Engineer: The site on ribosomal protein S18 acetylase RimI from Nannocystis mixes nonpolar side chains with charges and exposed backbone. How can an 89-residue minibinder cover the greasy parts while satisfying the polar ones?

The target is MLIRPYTPADREACLALLRSNIPEHFSSGEEPDFARYLDSLPGPYFVVEDGGRIVAGGGIAAEPDGITATLCWGIVDAARQRTGIGTQLLAHRLDAFLPANPQIRQLQTNTSQKVQGFYAKHGFVVVEVRPRAFGPDLDHVRMIRQLSPPASAP

The starting binder is SEEEEELLREIREILRRFKEEMERDFEEIERQFERVERDRDEEDIRELLRLADIAYVRFFKYVNKIREVLRKLSGGSSSDEDRWLNYRN

Analyst: Its second helix lies across the target's P44, F46 and A100, while its tail reaches W73, G74 and N110. All structures here, and the binding outcomes drawn from them, are computed rather than measured.

Engineer: What happens with D to W at position 53, in that helix?

Analyst: Predicted affinity decreases. The aspartate hydrogen-bonds to the target's H92. Tryptophan instead rests against R4, P5, F46 and H92, and the binder's I54 loses target A96, so the bulk may disturb neighboring packing.

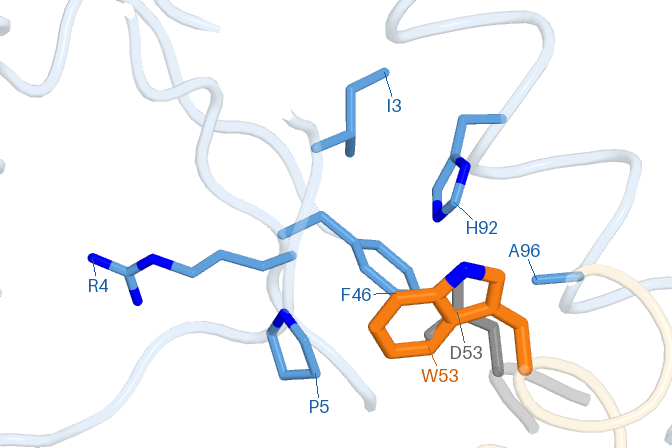
D to W at position 53 near target P5, F46 and H92, with the old side chain gray, the new one orange and target residues blue. Only one of the repeated predictions is pictured each time, with dashes for its possible hydrogen bonds; the discussion ignores those that don't recur across predictions.

Engineer: And S to E at position 78 with W to E at position 84, both in the tail?

Analyst: This mutant ranks lower. Position 78 has no stable contact either way, while W84's packing against target E63 disappears, as does the binder's N64 bond to target P42. Charge repulsion from E63 could contribute.

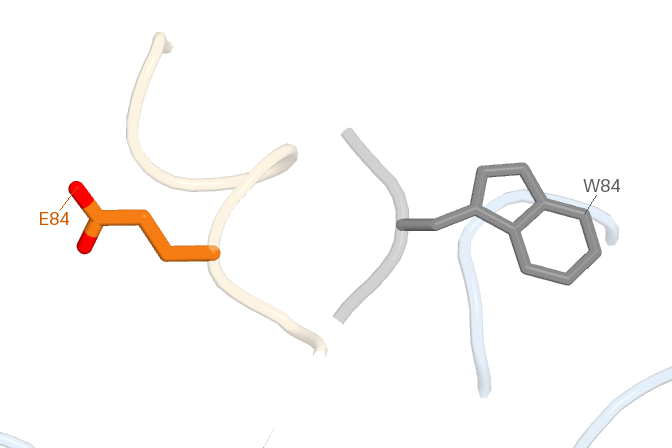
W to E at position 84, old binder overlaid on the new pose, with no target residue close enough to draw.

Engineer: What about D to Q at position 53?

Analyst: The modelled interface deteriorates. Glutamine touches the target's H92 without hydrogen-bonding to it, apparently offering too little in exchange.

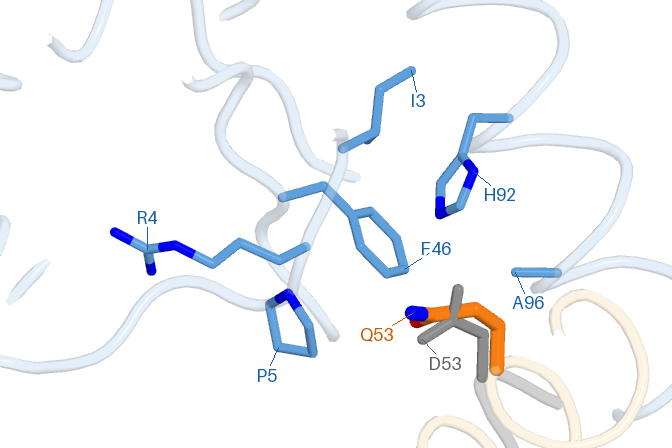
D to Q at position 53 near target F46, H92 and A96.

Engineer: Y to F at position 56, with Y to I at position 87?

Analyst: Predicted affinity holds steady. F56 keeps the target's P5 and F46 but loses P44. In the tail, Y87 lies against target Y37, P42, C72 and W73, whereas isoleucine only grazes N110. The contacts don't explain why those losses cost so little.

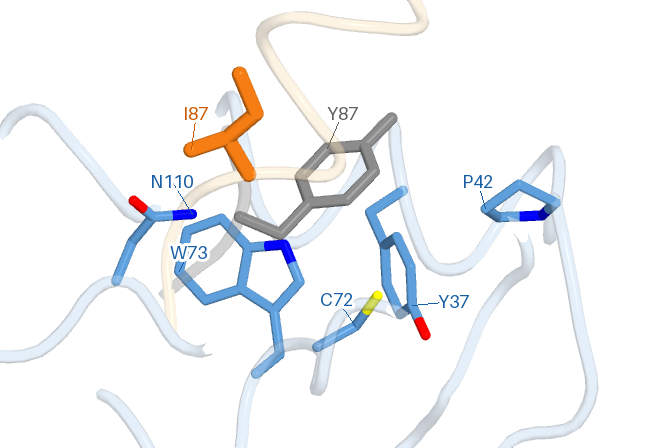
Y to I at position 87 among target Y37, C72, W73 and N110.

Engineer: Take V to A at position 57, D to E at 82, L to R at 85 and Y to R at 87.

Analyst: The mutant ranks about level. A57 only brushes the target patch that valine covers, and position 82 stays unengaged. R85 trades packing on target E63 for a bond to A133's backbone, while R87 forms a salt bridge with E63. Gains and losses may cancel.

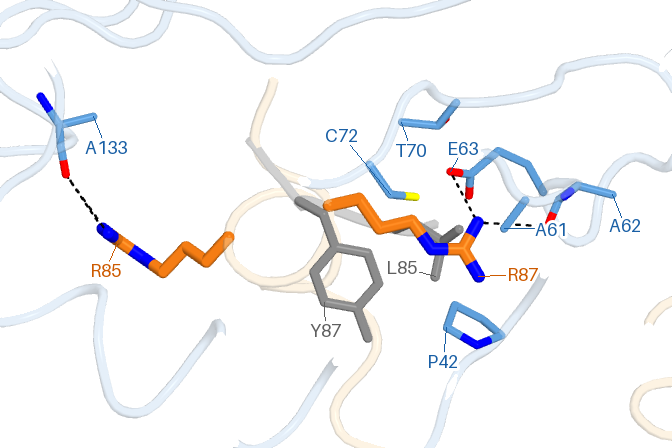
Y to R at position 87 and L to R at 85, near target A62, E63 and A133.

Engineer: How about R to K at position 58, F to W at 60, L to A at 85 and Y to M at 87?

Analyst: Together they are predicted to diminish binding. The helix residues K58 and W60 keep their predecessors' partners. A85 leaves target E63, and M87 retains Y37 and C72 but drops P42 and W73. Thinner tail packing is a possible cause, though no change is isolated.

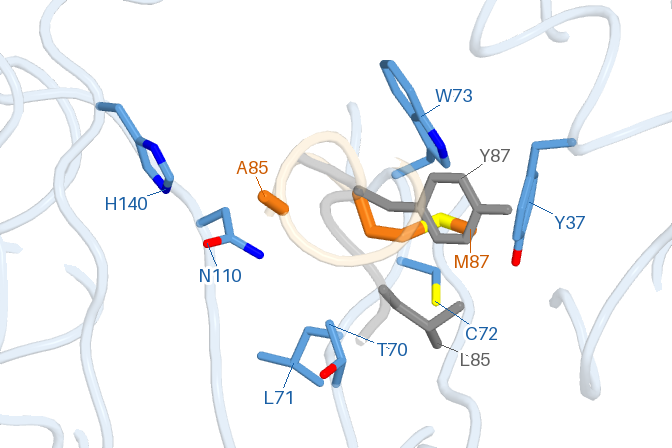
Y to M at position 87 and L to A at 85, near target Y37, C72 and H140.

Engineer: A to S at position 52, with L to R at 85?

Analyst: Predicted affinity increases, and this becomes the baseline. Neither new residue steadily touches the target, and leucine's contact with E63 is gone. The binder's R88 gains a bond to target N110's backbone, so the benefit may be indirect.

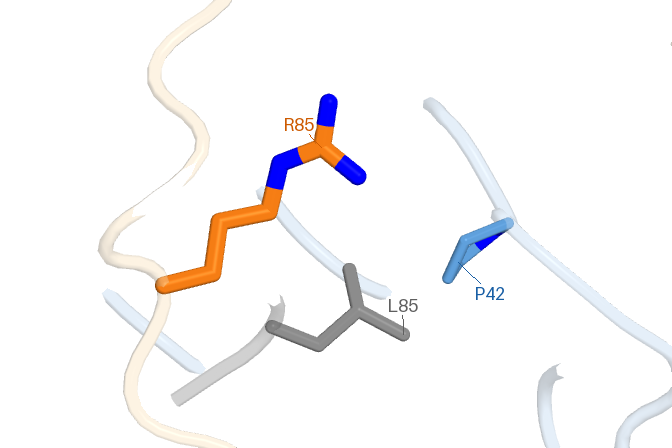
L to R at position 85 near target P42, with the old binder overlaid on the new pose.

Engineer: F to M at position 60, V to K at 63, N to R at 86 and Y to L at 87?

Analyst: The modelled interface improves, and all four carry forward. M60 covers the target's L41, G43 and P44 as phenylalanine does, and K63 makes no lasting contact. R86 goes from skimming target W73 to pairing with D33, despite the like-charged R36 nearby. L87 keeps Y37 and C72, exchanging P42 for T70. The binder's Y56 and R67 also gain bonds to target backbone, so the credit cannot be divided.

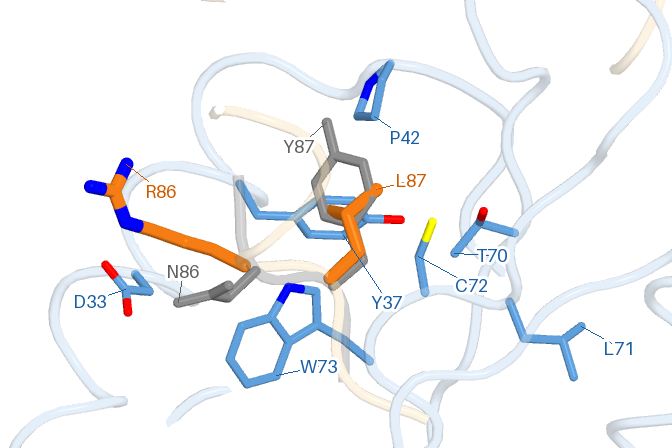
Y to L at position 87 and N to R at 86, near target D33, Y37, T70 and C72.

Engineer: R to M at position 58, with M to I at 60?

Analyst: That pair ranks lower. Position 58 still meets target A100, but I60 keeps only G43, losing L41 and P44. A side chain branched close to the backbone may lack the necessary reach.

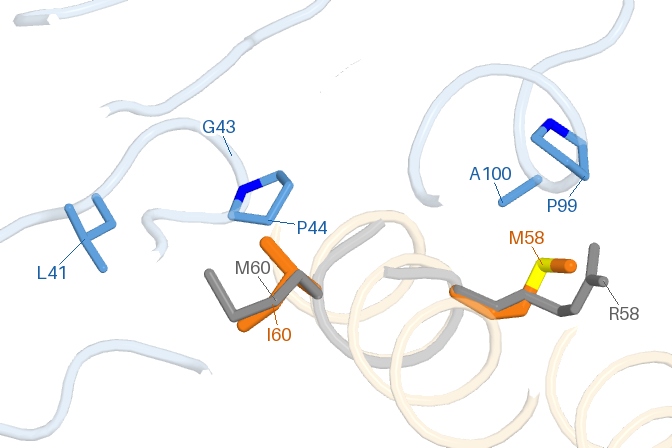
M to I at position 60 and R to M at 58, near target L41, G43, P44 and A100.

Engineer: I to F at position 54, M to S at 60, L to I at 87 and R to Y at 88?

Analyst: Predicted affinity decreases sharply, and the pose shifts. F54 exchanges target A96 for A100, S60 retains only P44, and I87 moves from Y37 toward G74 and Y119. Y88 still touches F26 and F134 but cannot reproduce arginine's salt bridge with E30. That loss plausibly matters, amid several others.

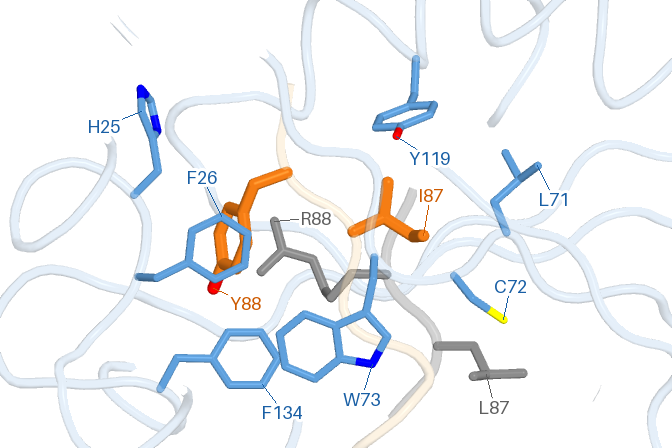
R to Y at position 88 and L to I at 87, near target F26, W73 and F134, with the old binder overlaid on the new pose.

Engineer: V to A at position 57 alone?

Analyst: It is predicted to boost binding and joins the baseline. Valine contacts the target's P44, A96, F97 and A100, alanine only P44. In the tail, R83 pairs with target E63 and W84 settles against R130 and H140, though R86 loses D33. Perhaps the smaller residue lets the whole binder seat better.

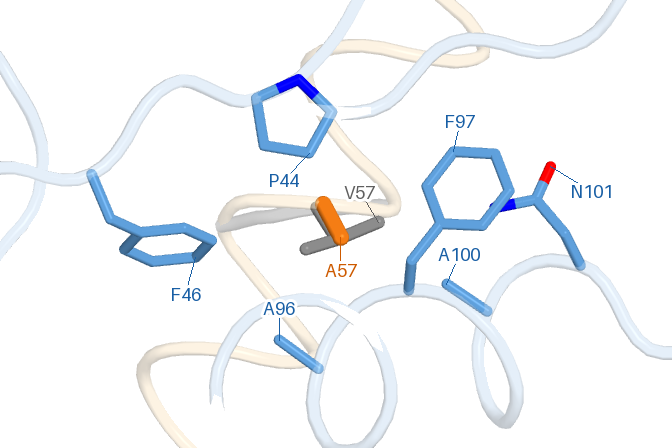
V to A at position 57 among target P44, A96, F97 and A100.

Engineer: D to F at position 53?

Analyst: The ranking is essentially unchanged, so aspartate stays. Phenylalanine gives up the hydrogen bond but packs against target P5, F46 and H92, perhaps compensating without tryptophan's bulk. The tail's R83 and W84 contacts lapse.

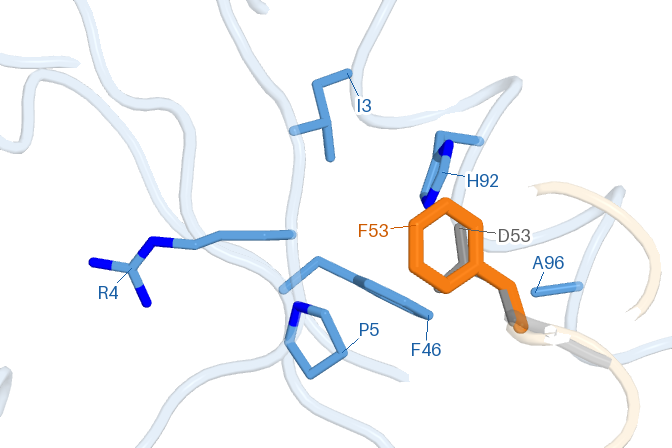
D to F at position 53 beside target P5, F46 and H92.

Engineer: I to L at position 54, Y to F at 56, K to E at 61 and R to K at 88?

Analyst: The mutant ranks far lower, with no reliable placement from which to read new contacts. In the baseline, K61 bonds to target A100's backbone, and R88 engages H25, E30 and N110. Glutamate cannot donate like lysine, and lysine has fewer donors than arginine, but the cause remains uncertain.

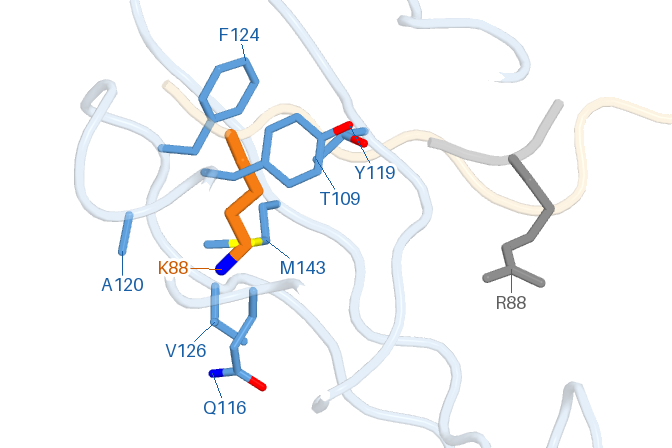
R to K at position 88, with the mutant overlaid on the baseline's pose, near target T109, Y119 and F124.

Engineer: R to Q at position 67, further along the helix?

Analyst: Predicted affinity barely moves, leaving the baseline in place. Arginine's hydrogen bonds to target S40 and L41 vanish, along with the R83 and W84 contacts, suggesting these are dispensable.

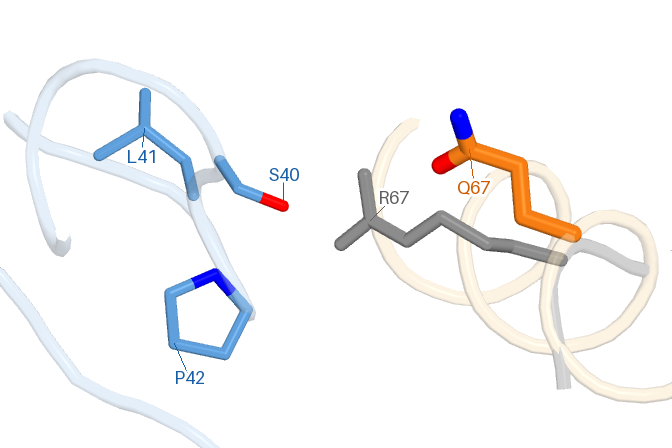
R to Q at position 67 near target S40, L41 and P42.

Engineer: D to F at position 53, with V to T at 69?

Analyst: The modelled interface is neither better nor worse. F53 again replaces the H92 bond with packing, and position 69 stays off the target. The binder's R86 regains D33 while R83 loses E63.

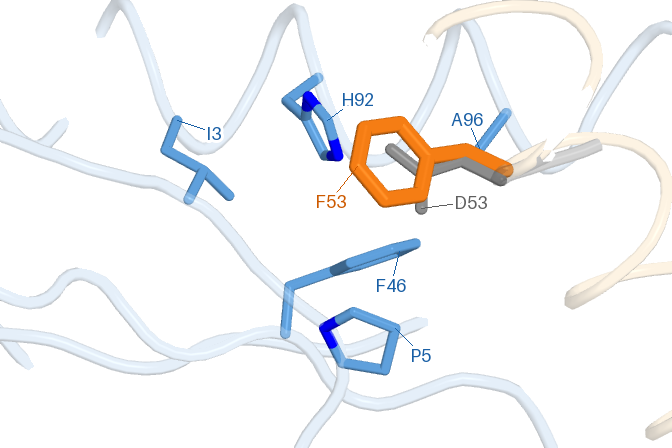
D to F at position 53 near target P5, F46, H92 and A96.

Engineer: Which design is best overall?

Analyst: The mutant that introduces A57 alone, which also carries S52, M60, K63, R85, R86 and L87. It ranks far higher than the start, with a confidently predicted interface.

Its sequence is SEEEEELLREIREILRRFKEEMERDFEEIERQFERVERDRDEEDIRELLRLSDIAYARFMKYKNKIREVLRKLSGGSSSDEDRWRRLRN

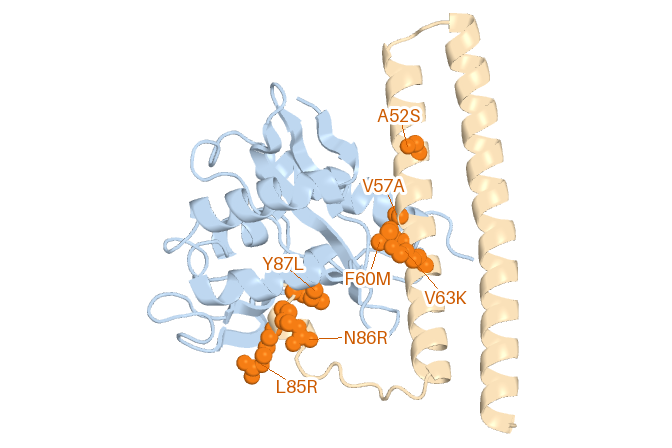
The final complex, target pale blue and binder pale orange, with side chains that differ from the start as orange spheres.

Engineer: What does this target want from a binder?

Analyst: The predictions favor a helix with nonpolar I54 against target A96 and P99, an aromatic at 56 against P5 and F46, small alanine at 57, and methionine or phenylalanine at 60 spanning L41 to P44. K61 supplies a hydrogen bond to A100. Position 53 accepts aspartate or phenylalanine, while tryptophan and glutamine fare worse.

In the tail, they favor R88 pairing with target E30 and N89 bonding to G74, N110 and T111, although N89 is never varied. Leucine suits position 87, which tolerates some variety. On the weaker evidence of combined changes, avoid replacing R88, placing glutamate at 61 or 84, or shortening the side chain at 60.